# Substitutions in a nanobody against a GST N-terminal domain-containing protein

The target is a GST N-terminal domain-containing protein from Gammaproteobacteria.

Target sequence: MSENYTLYQYESCPFCYRVRLFLDEAGITLQLKDTMMDQGAFVELIRGGGSPTVPCLRIEDSSGDVRWLYESLDIIKFLKERKNQGNGFVD

Starting nanobody, numbered sequentially along the chain: QLQLVESGGGLVQAGGSLRLSCTASGSTAVNGWFRQGPGKEREFVAVIHQLLDFSYYVDSVKGRFTISRDNAKNTLYLQMNSLKSEDTAVYYCAALTVENMSPLYWGKGTRVTVSS

Folding the sequences together gives this model.
Amino acid sequence: MSENYTLYQYESCPFCYRVRLFLDEAGITLQLKDTMMDQGAFVELIRGGGSPTVPCLRIEDSSGDVRWLYESLDIIKFLKERKNQGNGFVD
Amino acid sequence: QLQLVESGGGLVQAGGSLRLSCTASGSTAVNGWFRQGPGKEREFVAVIHQLLDFSYYVDSVKGRFTISRDNAKNTLYLQMNSLKSEDTAVYYCAALTVENMSPLYWGKGTRVTVSS
């Protein structure tokens, strides 16, 4: 049972860096998209999430439903909870 | 102290045009327009990407509205053509932070009313 995660972020964003540090420490690998350097990623974020603010986690569940989760601390909390539940991250 | 001042709103007939302006005092760049229609939450309208120098619009205004910026005057514009009654709203400009593209400051708003 797996969810697919994509983190919309960019390098110079300190809140995005906070999430990336957590991912490294937790051993989590997920797709990163750079909204500062990639127009497609920027458009995806605004169209899907409704705001250009980063970081934002795109969460696609096994049913194909998509959720857009903003705020670095909320993203970290969500991923901690999924990791503790043994939810399927793709390594 | 940063202040954002919108202007250019008013009453206009459907099919008409308006040009909104937003001037910031200080060095913070203004980059986005939002609007709040009667009984609605504030919604995104248009943004200029700070680095890639391209613009993005909500689908309902695409092709009718044009966002632009005069950096020397620290002024953001929204040219609104082919206005519809659905465009009736208070329009707000926003200064978005470079750090994470979040709205740091909002203007006071300028009212646009589109009559049928």

All structures and outcomes here are model predictions, and none has been tested by experiment.

## 1. H49Y

H49Y is predicted to impair binding relative to the starting design, which remains the template, meaning the best design so far. The binder's H49 hydrogen-bonds to the backbone of target T35 and rests against target M36 and F42. With tyrosine, the nanobody cannot be placed reliably, perhaps because the longer ring cannot reproduce histidine's geometry.

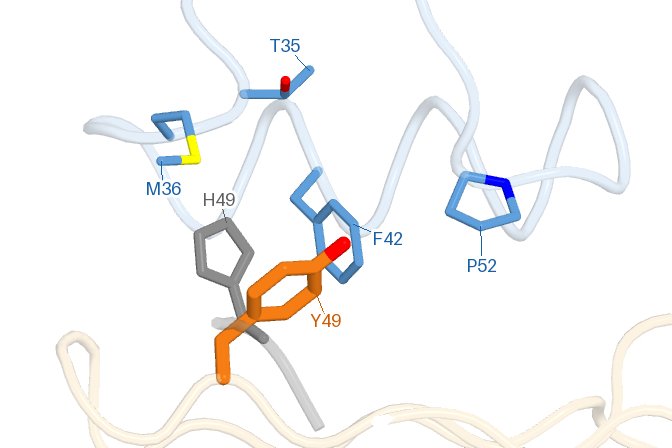
H49Y is shown with the old side chain in gray, the new one in orange, and target T35, M36, F42 and P52 in blue. In every panel, a dashed line is a polar contact in that particular model; only those that persist from model to model count as bonds in the text.

## 2. F54L and V98L

Together, F54L and V98L give a poorer predicted binder. In the template, F54 lies against target Q39 and F42, while V98 hydrogen-bonds through its backbone to target Y10. The candidate has no dependable pose. Losing the aromatic ring is a plausible cause, but the two substitutions are not separated.

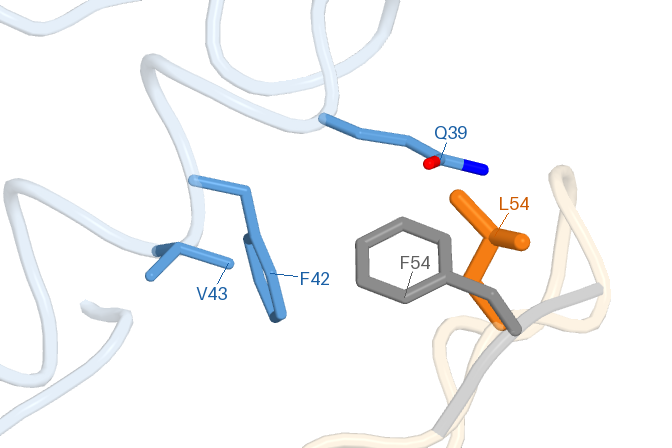
F54L appears beside target Q39, F42 and V43, with the candidate laid onto the template's pose.

## 3. L51N

L51N is predicted to improve binding, and this candidate becomes the template. Leucine only rests against target M36, whereas asparagine keeps that contact and adds a hydrogen bond to the M36 backbone. Binder Y56 also gains a hydrogen bond to target R47. These added polar contacts may account for the gain.

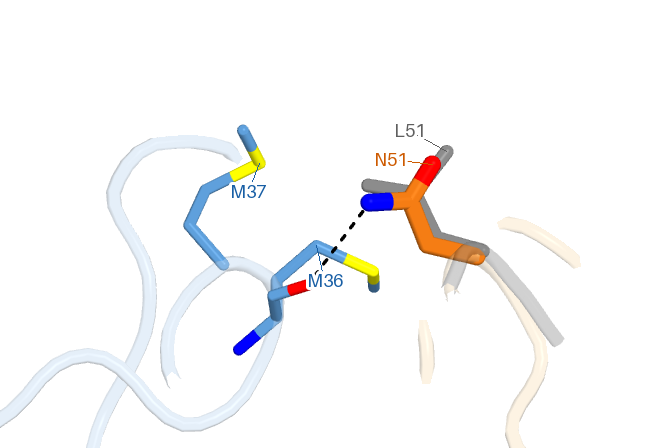
L51N is shown beside target M36 and M37.

## 4. L52R

The L52R candidate is a much poorer predicted binder. The template's L52 sits against target Q39, and no reliable complex emerges with arginine. A long, charged side chain may be hard to accommodate where a compact, nonpolar one meets the target helix.

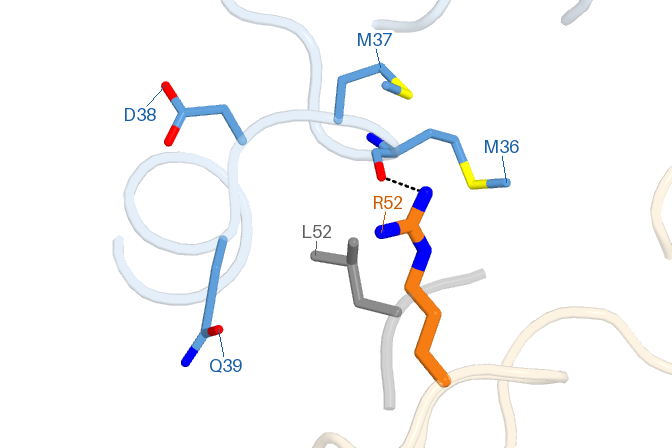
L52R is shown with target M36, M37, D38 and Q39.

## 5. F54I

On its own, F54I is predicted to impair binding severely. The binder's phenylalanine covers target Q39 and F42, while isoleucine leaves the pose uncertain. This helical surface appears to favor a broad, flat, nonpolar ring, which a shorter, branched side chain cannot imitate.

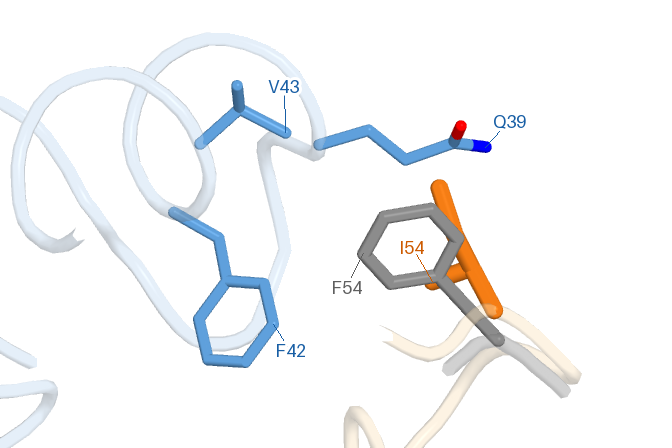
F54I is drawn next to target Q39, F42 and V43.

## 6. H49I, Q50V and N100S

Combining H49I, Q50V and N100S makes a far poorer predicted binder. In the template, H49 hydrogen-bonds to target T35, Q50 grazes target M36, and the N100 backbone hydrogen-bonds to target Y10. Isoleucine has no polar group to replace histidine's bond. However, with three substitutions and no trustworthy pose, the loss cannot be assigned to one position.

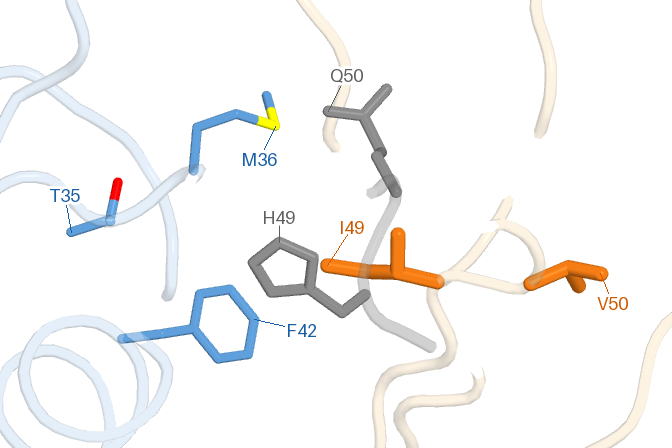
H49I and Q50V appear near target T35, M36 and F42, with the candidate laid onto the template's pose.

## 7. N51I and P103R

N51I with P103R is predicted to improve binding greatly, and both pass into the template. Binder I51 keeps contact with target M36 but gives up asparagine's hydrogen bond, so that bond is dispensable here. Binder R103, like the proline before it, only brushes target T53.

The pose also shifts. Binder V30 now meets target F42, and binder L52 reaches target M36 and M37, while binder H49 loses contact with M36. The gain may reflect this new nonpolar packing, though neither substitution can be credited alone.

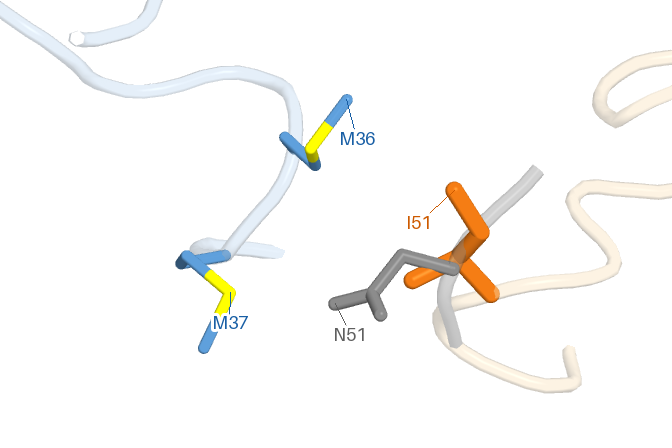
N51I is shown beside target M36 and M37.

## 8. V30Y, F54T and R103F

The candidate carrying V30Y, F54T and R103F is a much poorer predicted binder. The template's V30 and F54 both touch target F42, with R103 at the fringe near target T53. Tyrosine might crowd F42 while threonine leaves the helix less covered, but the modelled complex is too uncertain to show either effect.

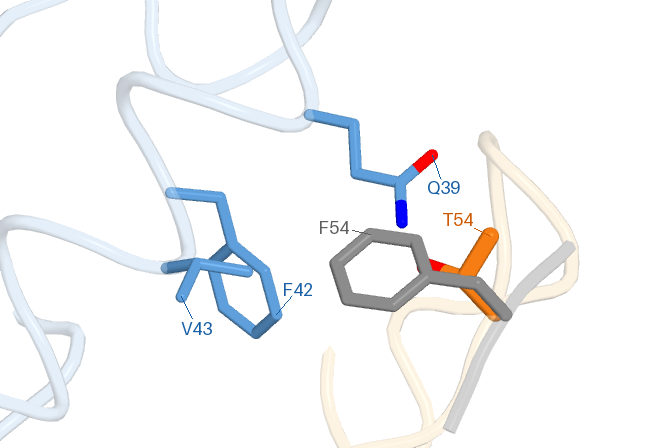
F54T is drawn with target Q39, F42 and V43.

## 9. I51G and L104I

Pairing I51G with L104I is predicted to impair binding. Glycine has no side chain, and binder position 51 loses its hold on target M36. Binder I104 keeps leucine's contact with target P52 and adds T53, while binder H49 and L96 pick up target M36 and T53, respectively. These additions may fail to offset the loss at position 51, although L104I could carry its own cost.

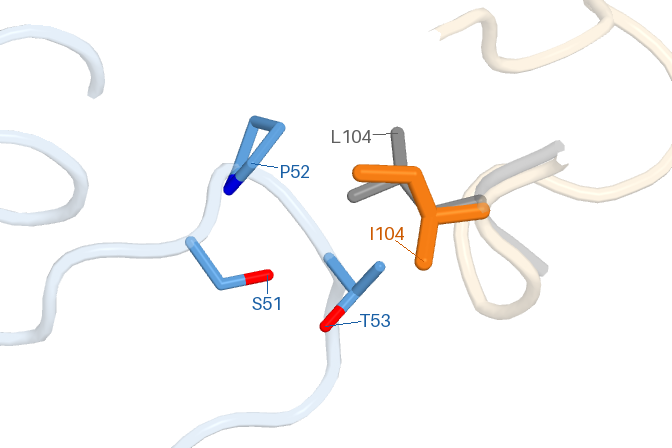
L104I is shown near target S51, P52 and T53.

## 10. H49F and Y56M

A far poorer predicted binder results from H49F and Y56M. The template's Y56 lies along target V43, I46 and R47 and hydrogen-bonds to R47, while its H49 bonds to the backbone of target T35. The candidate finds no convincing pose. Both replacements keep bulk but remove hydrogen-bonding groups, suggesting that bulk is insufficient at one or both sites.

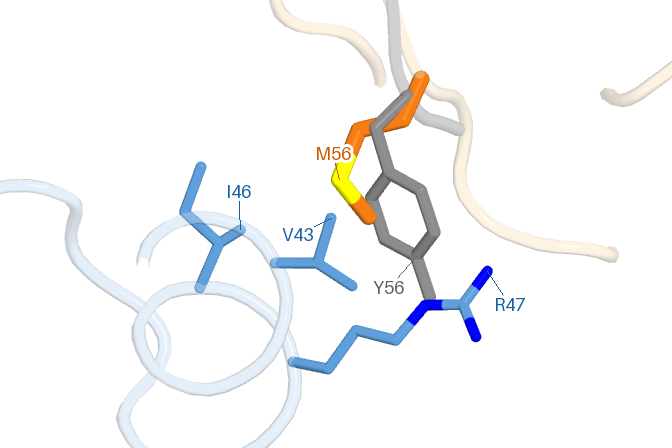
Y56M is drawn beside target V43, I46 and R47.

## 11. L52F, F54S and Y56M

L52F, F54S and Y56M together are predicted to impair binding sharply. In the template, these positions cover a strip of the target from M36 to R47. Serine discards most of the surface at position 54, methionine removes the hydroxyl at 56, and phenylalanine adds bulk at 52. Any of these could contribute, and the new contacts cannot be modelled reliably.

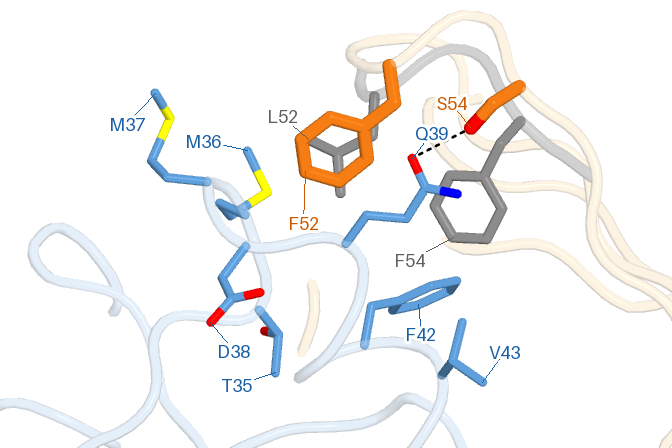
L52F and F54S are shown with target T35, M36, M37, D38, Q39, F42 and V43.

## 12. H49Y, F54Y and Y56I

With H49Y, F54Y and Y56I, the nanobody is a much poorer predicted binder. Its Y49 hydrogen-bonds to the backbone of target M36 instead of T35, and its Y54 keeps target Q39 and F42 but loses V43. Binder I56 adds contact with target F42 but lacks the side-chain hydrogen bond to target R47, which now bonds to the backbone of binder Y57. The interface remains extensive, so the particular fit of the original side chains probably matters.

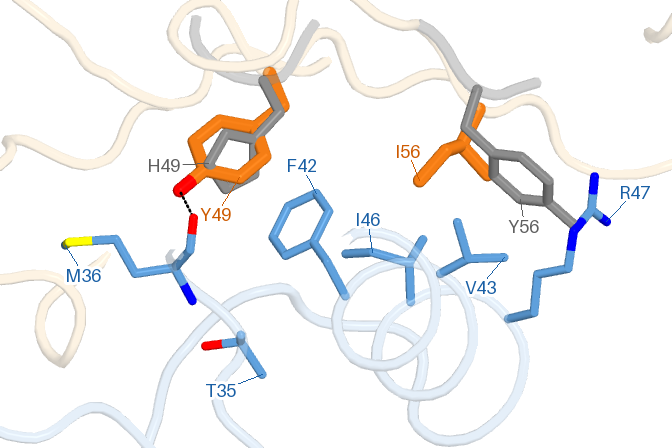
Y56I and H49Y are drawn with target T35, M36, F42, V43, I46 and R47.

## 13. N31I, I51L and V98L

N31I, I51L and V98L yield a better predicted binder, which becomes the template. Binder position 31 has no persistent target contact before or after, and L51 rests on target M36 as isoleucine does. Binder L98 grazes target M36 as well as Y10, while binder L52 loses contact with M36. These small changes do not explain the improvement.

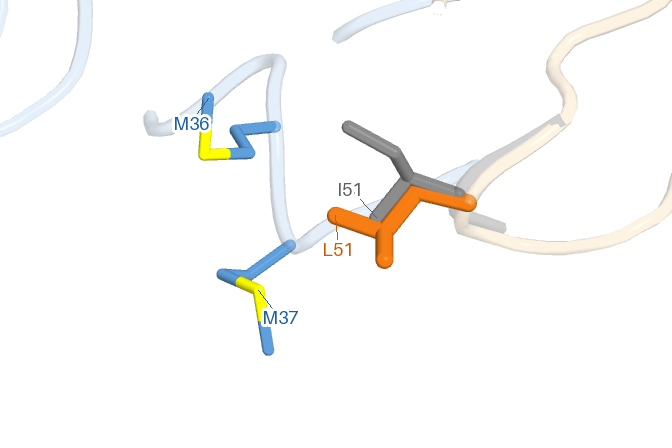
I51L is shown next to target M36 and M37.

## 14. L104Y

L104Y is predicted to impair binding strongly. Tyrosine keeps leucine's contact with target P52 and extends to T53. Binder L96 also reaches T53, and the backbone of binder L98 gains a hydrogen bond to target Y10. The contacts offer no clear reason for the loss, though the larger, more polar side chain may suit this loop poorly.

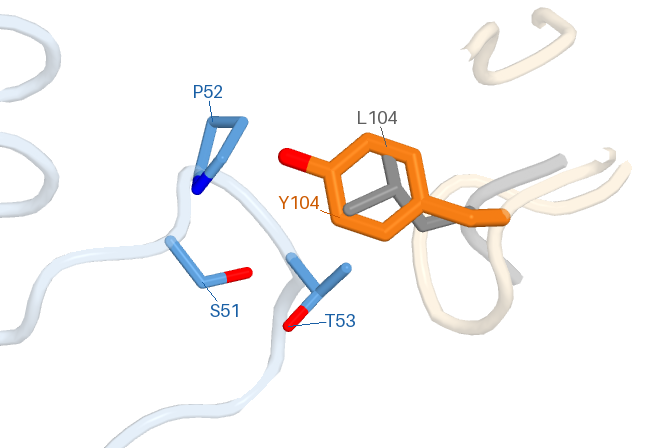
L104Y is drawn near target S51, P52 and T53.

## 15. N100D and M101R

Introducing N100D and M101R produces a far poorer predicted binder. The template's M101 lies against target Y10 and forms a backbone-to-backbone hydrogen bond with target V54. Arginine touches target Y10 and M36, but that bond disappears, and binder position 100 loses its faint contact with target F15. Placing charges beside these largely nonpolar residues may unsettle the binder's loop.

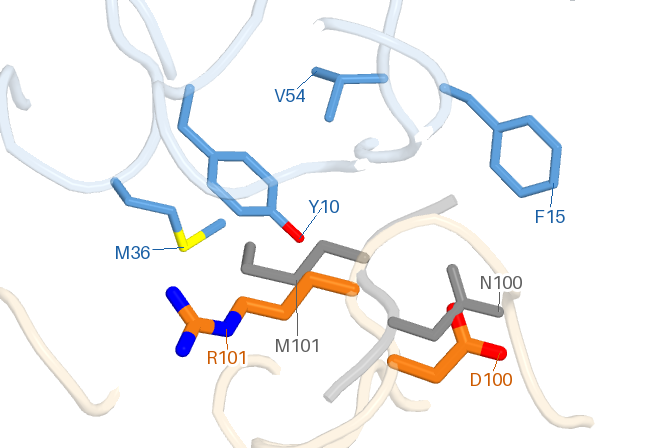
M101R and N100D are shown with target Y10, F15, M36 and V54.

## 16. F54H and M101L

F54H with M101L is predicted to impair binding. Binder L101 preserves the contact with target Y10 and the backbone bond to target V54, and adds packing against M36 and V54. Binder H54, however, retains only target Q39, losing F42 and V43, and binder Y56 trades target I46 for Q39 and F42. The smaller, more polar ring at position 54 seems the likelier cause, though it is not tested alone.

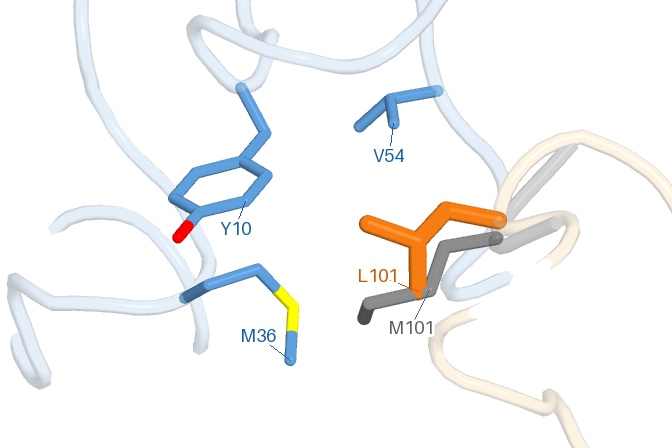
M101L is drawn beside target Y10, M36 and V54.

## 17. F54Y, L96Y and S102T

The combination of F54Y, L96Y and S102T is a much poorer predicted binder. In the template, F54 covers the target helix, L96 meets target P52, and S102 touches target F15 while hydrogen-bonding to the backbone of target V54. Each substitution enlarges a side chain already in contact, so crowding is plausible, but there is no dependable pose to confirm it.

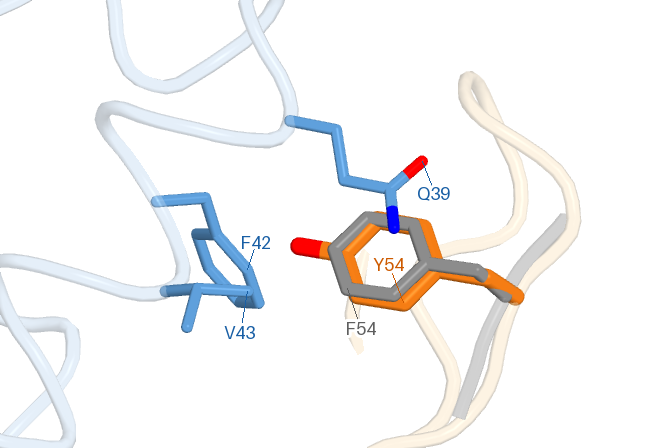
F54Y is shown with target Q39, F42 and V43.

## The resulting design and what the predictions favor

Candidate 13 is the best overall. It is a far better predicted binder than the start and has a confidently modelled interface. It differs from the start by N31I, V98L and P103R, with position 51 back at leucine. These three residues have little or no contact with the target, so any benefit from them is probably indirect.

Final sequence: QLQLVESGGGLVQAGGSLRLSCTASGSTAVIGWFRQGPGKEREFVAVIHQLLDFSYYVDSVKGRFTISRDNAKNTLYLQMNSLKSEDTAVYYCAALTLENMSRLYWGKGTRVTVSS

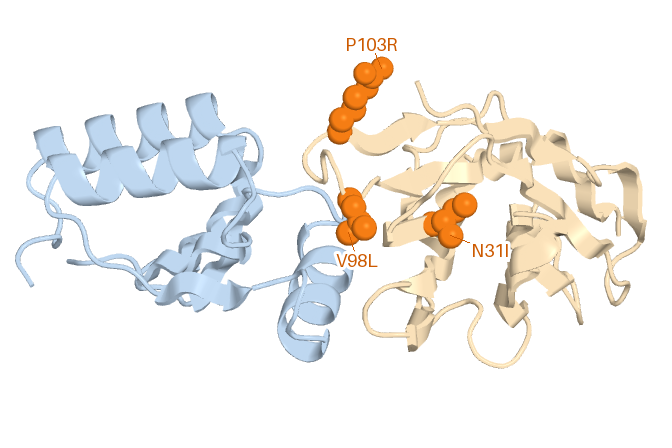
The whole final complex shows the target in pale blue and the binder in pale orange, with side chains that differ from the start as orange spheres.

The predictions favor nonpolar coverage of the target helix from Q39 to R47. Binder V30, F44 and V47 cover target F42 and I46, alongside binder F54 and Y56. Phenylalanine at 54 is the best-supported preference, since every candidate replacing it fares worse. Histidine at 49 and tyrosine at 56 combine packing with hydrogen bonds to target T35 and R47, respectively, although position 56 is only varied in combination.

Near target M36 and M37, the predictions favor leucine at binder position 52 and a medium-sized side chain at 51, where leucine, isoleucine and asparagine all maintain contact. At the target loop from P52 to V54, they favor keeping binder L96 and L104 against P52. They also favor an uncharged residue at binder position 101 and serine at 102, each hydrogen-bonded to the V54 backbone.

The clearest substitutions to avoid are H49Y, L52R, F54I and L104Y, each predicted to impair binding on its own. Glycine at 51 and charges at 100 and 101 also look unfavorable, though that evidence comes from combined substitutions.